Mutations in a minibinder against a LAGLIDADG homing endonuclease

The target was a LAGLIDADG homing endonuclease from Acanthoscelides obtectus, or possibly one domain of it.

Target sequence: MKSNNLRLIQILEAEGEILTDKVYDIFTNKIKVNINKSEITAVYRVGRRSDIKPRHVLVSFTDNSIKMATYNKKQFLKGAKIVIKEDLTPHRLKVVKAASDKFGFKNVWTVNGNIFVKTDKGVEKFSVNE

Starting binder sequence: NRAIDAARELIMDIKKGRVLSREDILEDIYDIQGLVERLKGKKEKIEKELEKVDDIAWDGDWDSDDFLDDILKILEKVLKLLEELEKANQ

Structure prediction before any mutation:
């Protein structure tokens, strides 16, 4: 389960970059979340280097509450051309897609990796036991 | 043309219900914008239309019946403009 991770997208790559400092600056100055560097346990680029677009950045936090505090302020990224996503497991992504196909994409959402579906009988939470 | 392929993929994903969030749209739009930036020729109209999608994805109501339809309409215009630019560059 990747509940303590976020993916950052469109973080420009620079030779000699100190990725931890770059991410900390984005969190504190653009997202404006109250966080210390000690609450970030890992920061690294994922995937193959490309001339076309920057690689995703995976950020791990010490606990879920710090991750969610950051994620819940993502609206402050408007204008920065930076996107953050939850780092969902492949199984959870498959379940979300299947639910969207069956019930409509507007009736499916996730909160902290948990999947919720609005049906005729109300809101149902799907169990996430991997 | 990679920009054409990226625009077609996003359009197909929207039509088939594969888009799960506004962030999925934003990631793809920023990829398309990057590809368009590398193209030669008269592309200002394409860039303007892509900025409209960016604005709708950020400011629009995801729960609105019109949200994806509005984005799709603009993306189909972007695709047509990209195809016209490709022919003009041949």
């Amino acid at each position: 389960m990747k509940s303590n991770n976020l993916r950052l997208i469109q973080i420009l790559e620079a030779e000699g970059e100190i990725l931890t400092d770059k991410v900390y600056d984005i969190f504190t100055n653009k997202i404006k979340v109250n966080i210390n560097k000690s609450e970030i346990t890992a920061v690294y680029r994922v995937g193959r280097r490309s001339d076309i677009k920057p690689r995703h950045v995976l950020v791990s936090f010490t606990d879920n509450s710090i991750k969610m505090a950051t994620y819940n302020k993502k609206q402050f990224l408007k204008g920065a051309k930076i996107v953050i996503k939850e780092d969902l497991t492949p199984h959870r992504l498959k379940v979300v897609k299947a639910a969207s196909d069956k019930f409509g994409f507007k009736n499916v959402w996730t909160v902290n990796g948990n999947i919720f579906v609005k049906t005729d009988k109300g809101v149902e939470k799907f169990s996430v036991n991997e | 043309n990679r920009a054409i392929d990226a625009a077609r993929e996003l359009i197909m994903d929207i039509k088939k219900g594969r888009v799960l969030s506004r962030e999925d749209i934003l990631e793809d739009i920023y990829d398309i914008q990057g590809l368009v930036e590398r193209l030669k020729g008269k592309k200002e109209k394409i860039e303007k239309e892509l900025e409209k999608v960016d604005d709708i994805a950020w400011d629009g109501d995801w729960d609105s019946d019109d949200f994806l339809d509005d984005i799709l309409k603009i993306l189909e215009k972007v695709l047509k403009l990209l195809e016209e630019l490709e022919k003009a560059n041949q």

None of these binders was made or assayed, and every structure and binding effect described is a prediction.

The first mutant changed leucine 20 to valine and isoleucine 56 to valine in the binder, and its predicted engagement with the target held steady. Val20, in a loop, rested against target Val96 as leucine had, so a shorter hydrophobic side chain apparently sufficed. Position 56, in helix 3, had no lasting target contact in either form. The starting design remained the parent sequence, the best design so far and the basis for the next mutant.

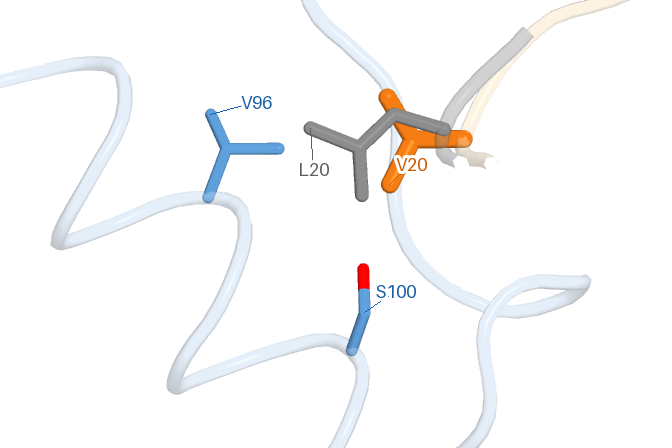
Leucine 20 to valine beside target Val96 and Ser100, with the old side chain gray, the new one orange and target residues blue. Dashes in these pictures mark polar contacts in a single prediction; the text counts only contacts that most of the models share.

With glutamate 27 changed to lysine and serine 64 to arginine, the modelled interface became far weaker. In helix 2, binder Glu27 had lain against target Ile9, hydrogen bonded to His56 and formed a salt bridge with Lys85. Binder Ser64, in a loop, had made a backbone hydrogen bond to target Lys106. The mutant could not be placed reliably and was dropped. Repulsion between the new lysine and target Lys85 was a plausible cause.

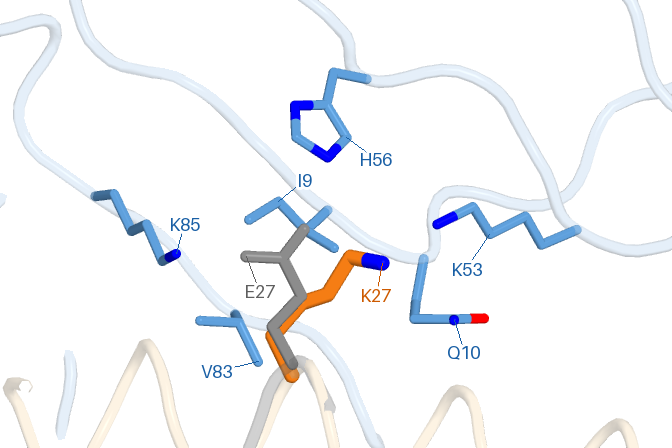
Glutamate 27 to lysine, laid onto the parent's pose near target Ile9, Lys53, His56 and Lys85.

Introduced together into helix 2, leucine 26 to valine and glutamate 27 to leucine were a large setback for predicted binding. Binder Leu26 had only grazed target Val83, whereas leucine at 27 could not supply glutamate's bonds to target His56 and Lys85. No dependable binding arrangement emerged, which suggested that removing this acid could be costly even without reversing its charge.

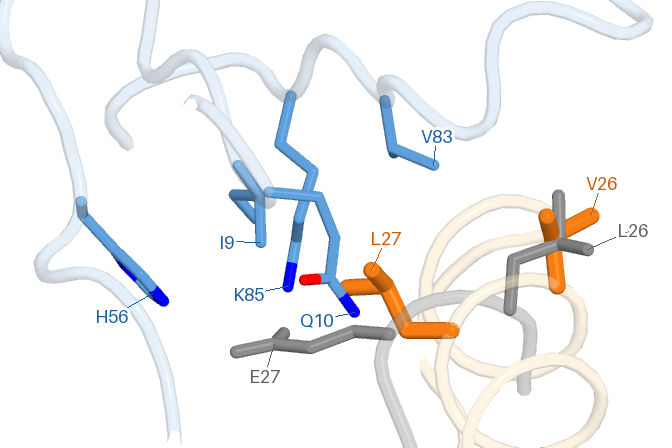
Glutamate 27 to leucine and leucine 26 to valine, with target Ile9, His56, Val83 and Lys85.

Changing glycine 17 to asparagine and leucine 35 to methionine kept the computed affinity about the same. In the binder's loop, Gly17 had brushed target Asp101, while Asn17 lay against target Phe105. In helix 2, Met35 made fuller contact with target Ile52, whose backbone also gained a hydrogen bond from binder Arg38. The added contacts brought no evident benefit, and neither mutation was kept.

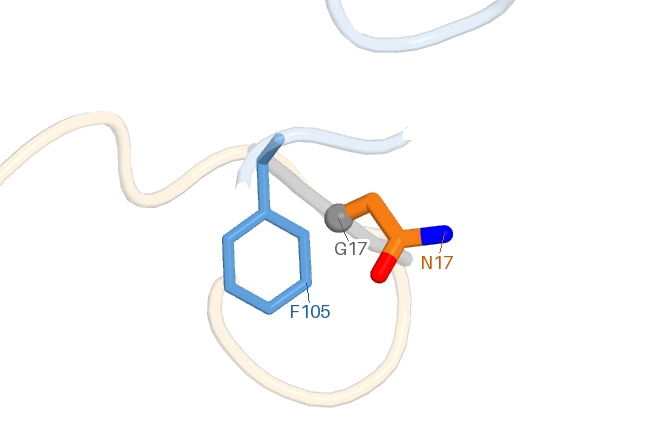
Glycine 17 to asparagine, shown with target Phe105.

Aspartate 31 to alanine, paired with aspartate 66 to tyrosine, was predicted to leave complex formation unaffected. In helix 2, Ala31 still touched target Lys53 but gave up the salt bridge to it and the hydrogen bond to target Gln10. In helix 4, Tyr66 turned a marginal contact with target Lys106 into a backbone hydrogen bond and packing across Lys106, Asn107 and Trp109. The binder shifted, gaining contacts elsewhere but losing salt bridges from its Glu23, Glu27 and Asp54. Gains and losses may have cancelled.

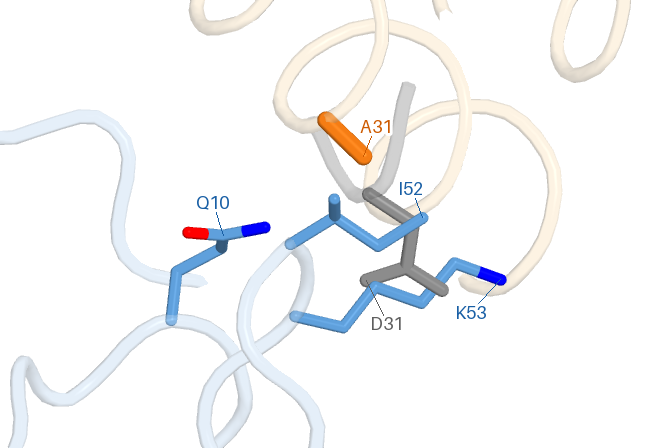
Aspartate 31 to alanine near target Gln10, Ile52 and Lys53.

The mutant carrying aspartate 63 to glutamate and aspartate 65 to glutamate was expected to engage the target about as well as the parent sequence. Loop position 63 lost its faint contact with target Lys106, and the salt bridge from position 65, in helix 4, to that lysine dwindled to a light touch. That bridge therefore seemed dispensable.

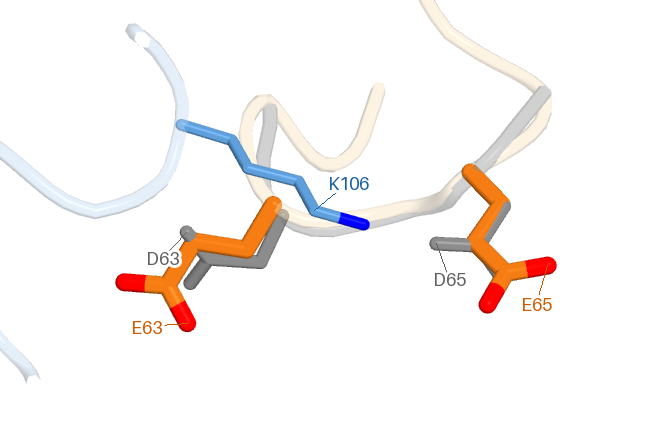
Aspartates 63 and 65 to glutamate beside target Lys106.

With glutamate 27 mutated to tryptophan and leucine 35 to methionine, the predicted interface became much weaker, and the binder had no reliable placement. Met35, next to target Ile52, had been tolerated in an earlier mutant. Suspicion thus fell on Trp27, a bulky, uncharged replacement for the acid that had paired with target Lys85.

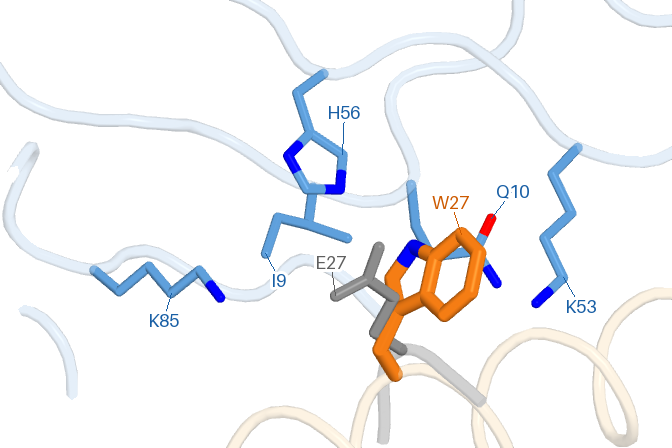
Glutamate 27 to tryptophan among target Ile9, Gln10, Lys53, His56 and Lys85.

In the same parent sequence, arginine 2 to lysine and glutamate 23 to aspartate were neutral for predicted binding. Binder Lys2, in helix 1, kept the contact with target Ile52, which binder Arg38 now also engaged. Asp23, in helix 2, retained the salt bridge to target Lys74 and the contacts with Val83 and Lys85. Both mutations conserved charge, which probably explained the tolerance.

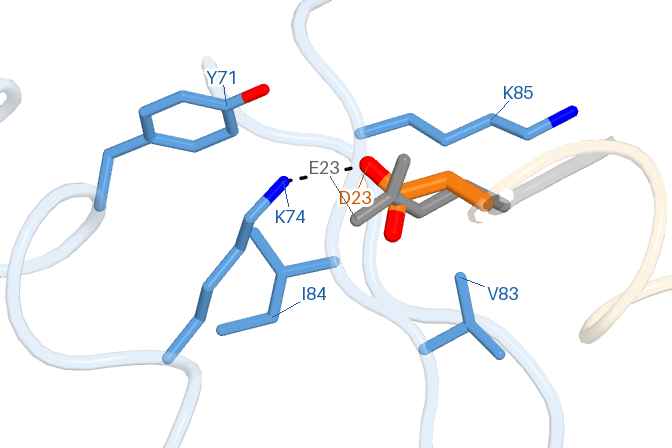
Glutamate 23 to aspartate, with target Lys74, Val83 and Lys85.

Changing arginine 18 to aspartate and aspartate 31 to threonine greatly raised the computed affinity. Binder Arg18, in a loop, had held a positive charge near target Lys97, and Asp18 replaced that likely repulsion with a salt bridge. Thr31 kept the hydrogen bond to target Gln10 and lay against Lys53, whose salt bridge passed to binder Glu27. Binder Arg2 also paired with target Asp51. The charge reversal was an appealing explanation, though neither mutation was tried alone. This mutant became the parent sequence.

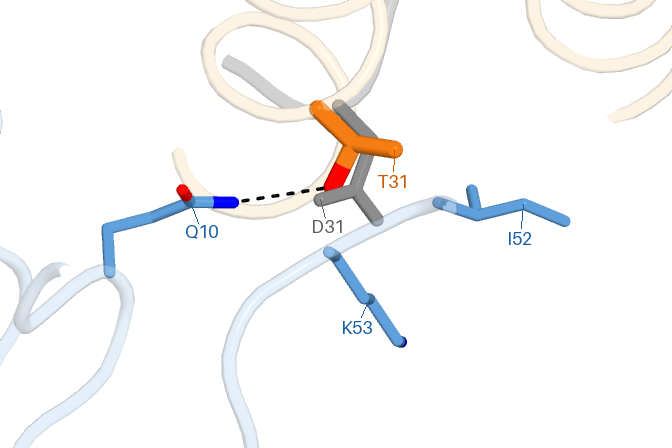
Aspartate 31 to threonine near target Gln10, Ile52 and Lys53.

Arginine 2 to glutamate, with glutamate 47 to glutamine, was predicted to make little difference to complex formation. Binder Glu2 lost the salt bridge to target Asp51 but stayed against Ile52, implying that the bridge contributed little. Position 47, in helix 3, made no persistent target contact before or after.

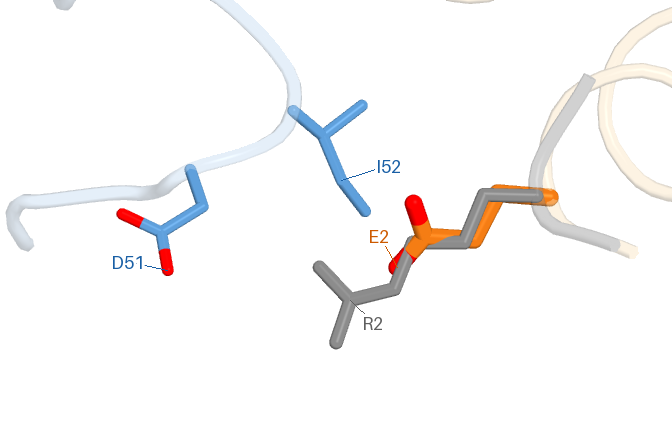
Arginine 2 to glutamate beside target Asp51 and Ile52.

In the mutant with glutamate 23 to glutamine and glutamate 51 to leucine, predicted engagement with the target faded. Binder Gln23 still lay among target Lys74, Val83 and Lys85, but without the salt bridge to Lys74. In helix 3, Leu51 only skimmed target Lys81, with which glutamate had paired. Each mutation removed an acid from beside a lysine, and either could have caused the decline.

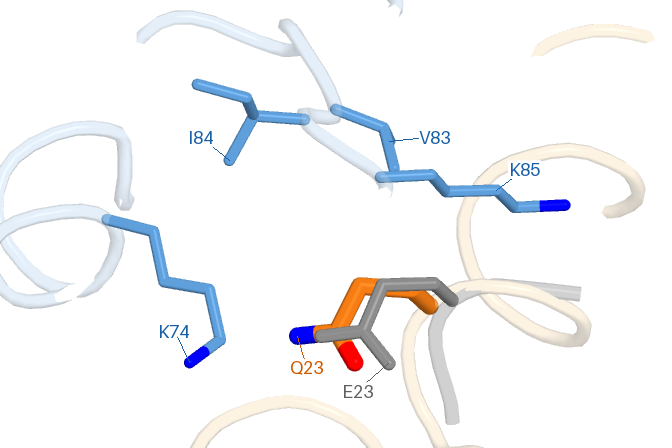
Glutamate 23 to glutamine, with target Lys74, Val83, Ile84 and Lys85.

With glutamate 27 changed to tryptophan and tryptophan 62 to isoleucine, the modelled interface became far weaker. Binder Trp27 spread over target Ile9, Gln10, Lys53 and His56, but lacked glutamate's hydrogen bonds and its salt bridges to Lys53 and Lys85. Binder Ile62, in a loop, preserved the contact with target Phe105. Aromatic packing at 27 appeared to be a poor substitute for the polar network.

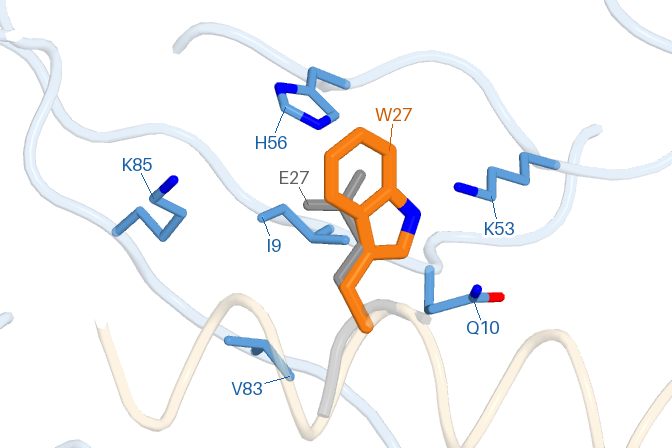
Glutamate 27 to tryptophan, shown with target Ile9, Gln10, Lys53, His56 and Lys85.

Introduced into the parent sequence, leucine 35 to phenylalanine and glutamate 51 to tryptophan were a severe setback for predicted binding. Binder Phe35 met target Ile52 as leucine had. Trp51 leaned on target Lys81 without a salt bridge, and binder Asp54 lost its own bridge to that lysine. Depriving the lysine of its acidic partners was the likelier cause, though a cost from the larger ring at 35 could not be excluded.

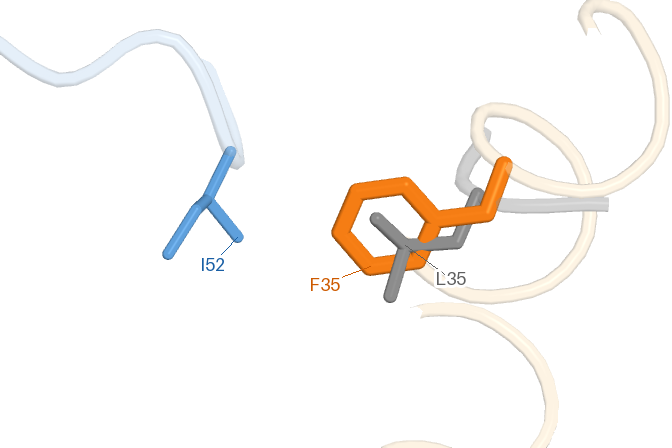
Leucine 35 to phenylalanine next to target Ile52.

Changing aspartate 18 to tryptophan and glutamate 23 to lysine sharply lowered the computed affinity. Binder Trp18 scarcely reached target Lys97, and the salt bridge was gone. Binder Lys23 kept its packing and hydrogen bonded to target Tyr71 and the Ile84 backbone, but set a positive charge beside its former partner, Lys74. The new bonds apparently could not offset the poorer match of charges.

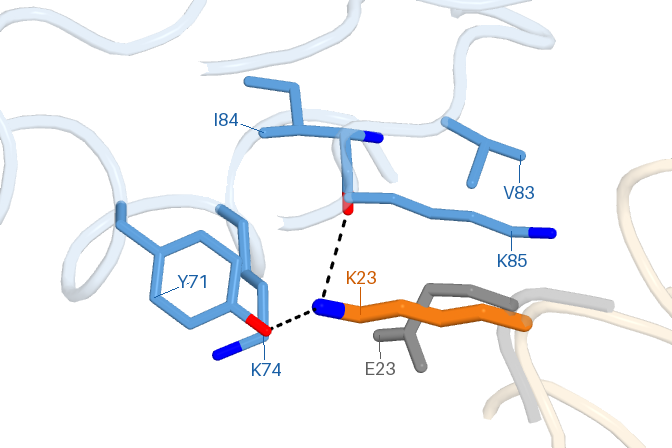
Glutamate 23 to lysine among target Tyr71, Lys74, Val83, Ile84 and Lys85.

Glutamine 33 to proline, together with glutamate 51 to aspartate, was predicted to disfavor complex formation. Binder Asp51 kept the salt bridge to target Lys81, while Pro33 lost glutamine's slight contact with it. Further along helix 2, Thr31 parted from target Lys53, and Arg38 from the backbone of target Asp51. Proline lacks the backbone hydrogen that a helix needs for bonding, so it may have distorted this stretch.

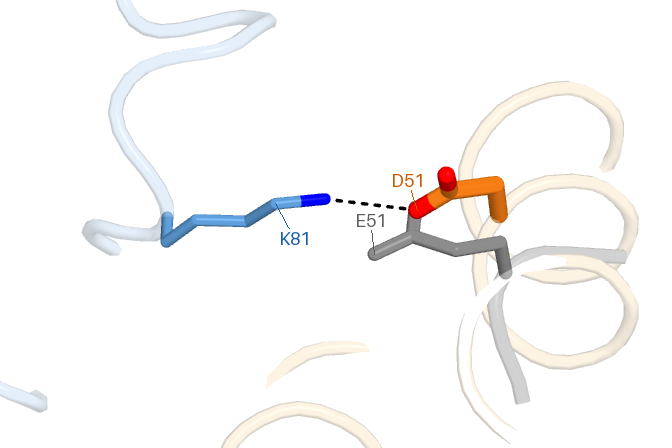
Glutamate 51 to aspartate beside target Lys81.

The mutant that returned aspartate 18 to arginine and changed aspartate 54 to glutamate was expected to engage the target less well. Binder Arg18 lost the salt bridge to target Lys97 and found no stable partner. In helix 3, Glu54 maintained the bridge to target Lys81, but neighboring binder Glu51 lost its own. The result fitted a benefit from Asp18 without isolating it.

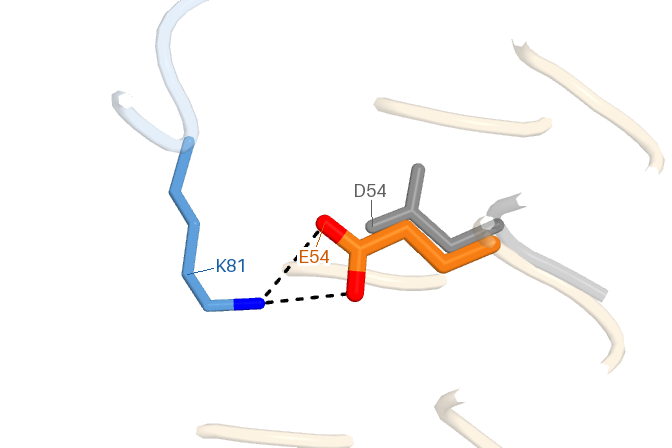
Aspartate 54 to glutamate, shown with target Lys81.

With leucine 26 mutated to isoleucine and glutamate 51 to aspartate, the predicted interface became much weaker. Binder Ile26 sat more fully against target Val83, and binder Asp55 gained a salt bridge to target Lys78. However, binder Asp51 and Asp54 both failed to pair with target Lys81, and binder Thr31 let go of target Gln10 and Lys53. Aspartate at 51 had reached the lysine in an earlier mutant, so its shorter length seemed an incomplete explanation. The beta-branched isoleucine may also have disturbed the seating of helix 2.

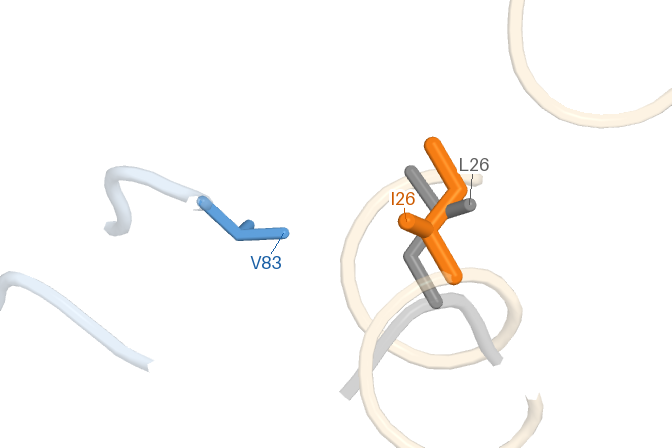
Leucine 26 to isoleucine next to target Val83.

Added to the parent sequence, aspartate 63 to arginine and leucine 68 to arginine were an improvement for predicted binding. Where aspartate had hardly met target Lys106, binder Arg63 lay along it and hydrogen bonded to its backbone. Arg68, in helix 4, kept leucine's contact with target Phe105, and binder Lys16 gained a backbone hydrogen bond with target Lys97. Arginine's reach and hydrogen bond donors may have outweighed the cost of approaching a lysine. Both mutations were carried into a new parent sequence.

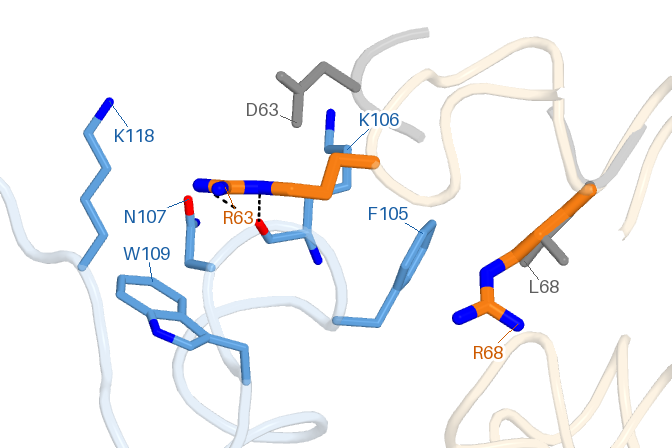
Aspartate 63 and leucine 68 to arginine, with target Phe105, Lys106, Asn107 and Trp109.

Leucine 20 to lysine, with arginine 63 to lysine, was predicted to hinder complex formation. Binder Lys20 touched target Leu93 and Val96 in place of Val96 and Lys97. Nearby, binder Lys16 lost its hydrogen bond, and binder Asp18 came close to the like charge of target Asp101. Binder Lys63 only brushed target Lys106 and Trp109, without arginine's backbone bond. Either loop could have been responsible, and the mutant was set aside.

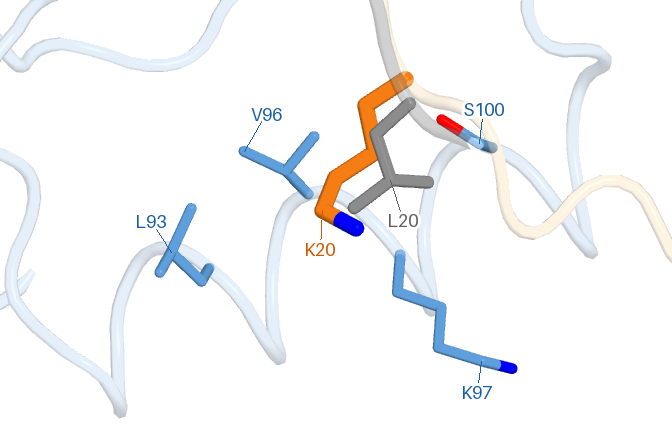
Leucine 20 to lysine near target Leu93, Val96, Lys97 and Ser100.

The best design overall combined arginine 18 to aspartate, aspartate 31 to threonine, aspartate 63 to arginine and leucine 68 to arginine. It was predicted to bind far better than the starting design, and its interface was modelled with confidence.

Final binder sequence: NRAIDAARELIMDIKKGDVLSREDILEDIYTIQGLVERLKGKKEKIEKELEKVDDIAWDGDWRSDDFRDDILKILEKVLKLLEELEKANQ

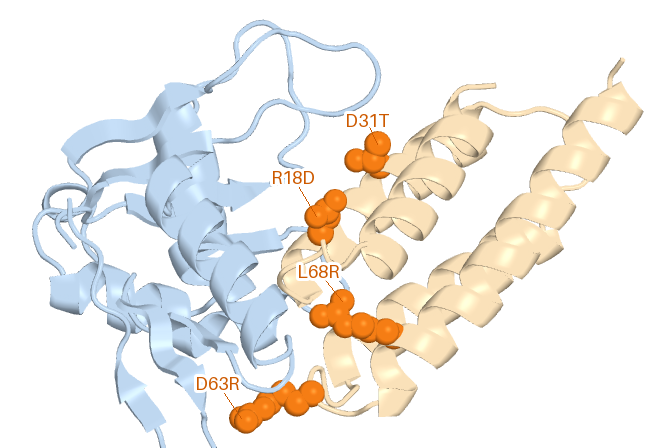
The whole final complex, with the target pale blue, the binder pale orange and side chains that differ from the start as orange spheres.

The predictions favored a binder that met this lysine-rich surface with well-placed acids. Binder Glu27 appeared central, linking target Lys53, His56 and Lys85, and every mutant that replaced it fared far worse. Acids were also favored at binder position 18, facing target Lys97, at 23, facing Lys74, and at 51 and 54, facing Lys81. Either acid seemed acceptable at 23, whereas every mutant that lost glutamate at 51 declined. Because mutations came in pairs, these assignments remained inferences.

Around those acids, the favored design had a small hydrogen bonding threonine at 31, a hydrophobic residue at 20 against target Val96, and arginines at 63 and 68 against target Lys106 and Phe105. Binder Tyr30 and Trp58 supplied aromatic packing, and binder Asp24 and Asp59 paired with target Lys85 and Lys78, although none of these was varied. Binder positions 2, 47, 56 and 65 tolerated the changes tried. The predictions argued against replacing the key acids with neutral, bulky or positive side chains, against proline within helix 2, and against accepting extra packing at the expense of the central salt bridges.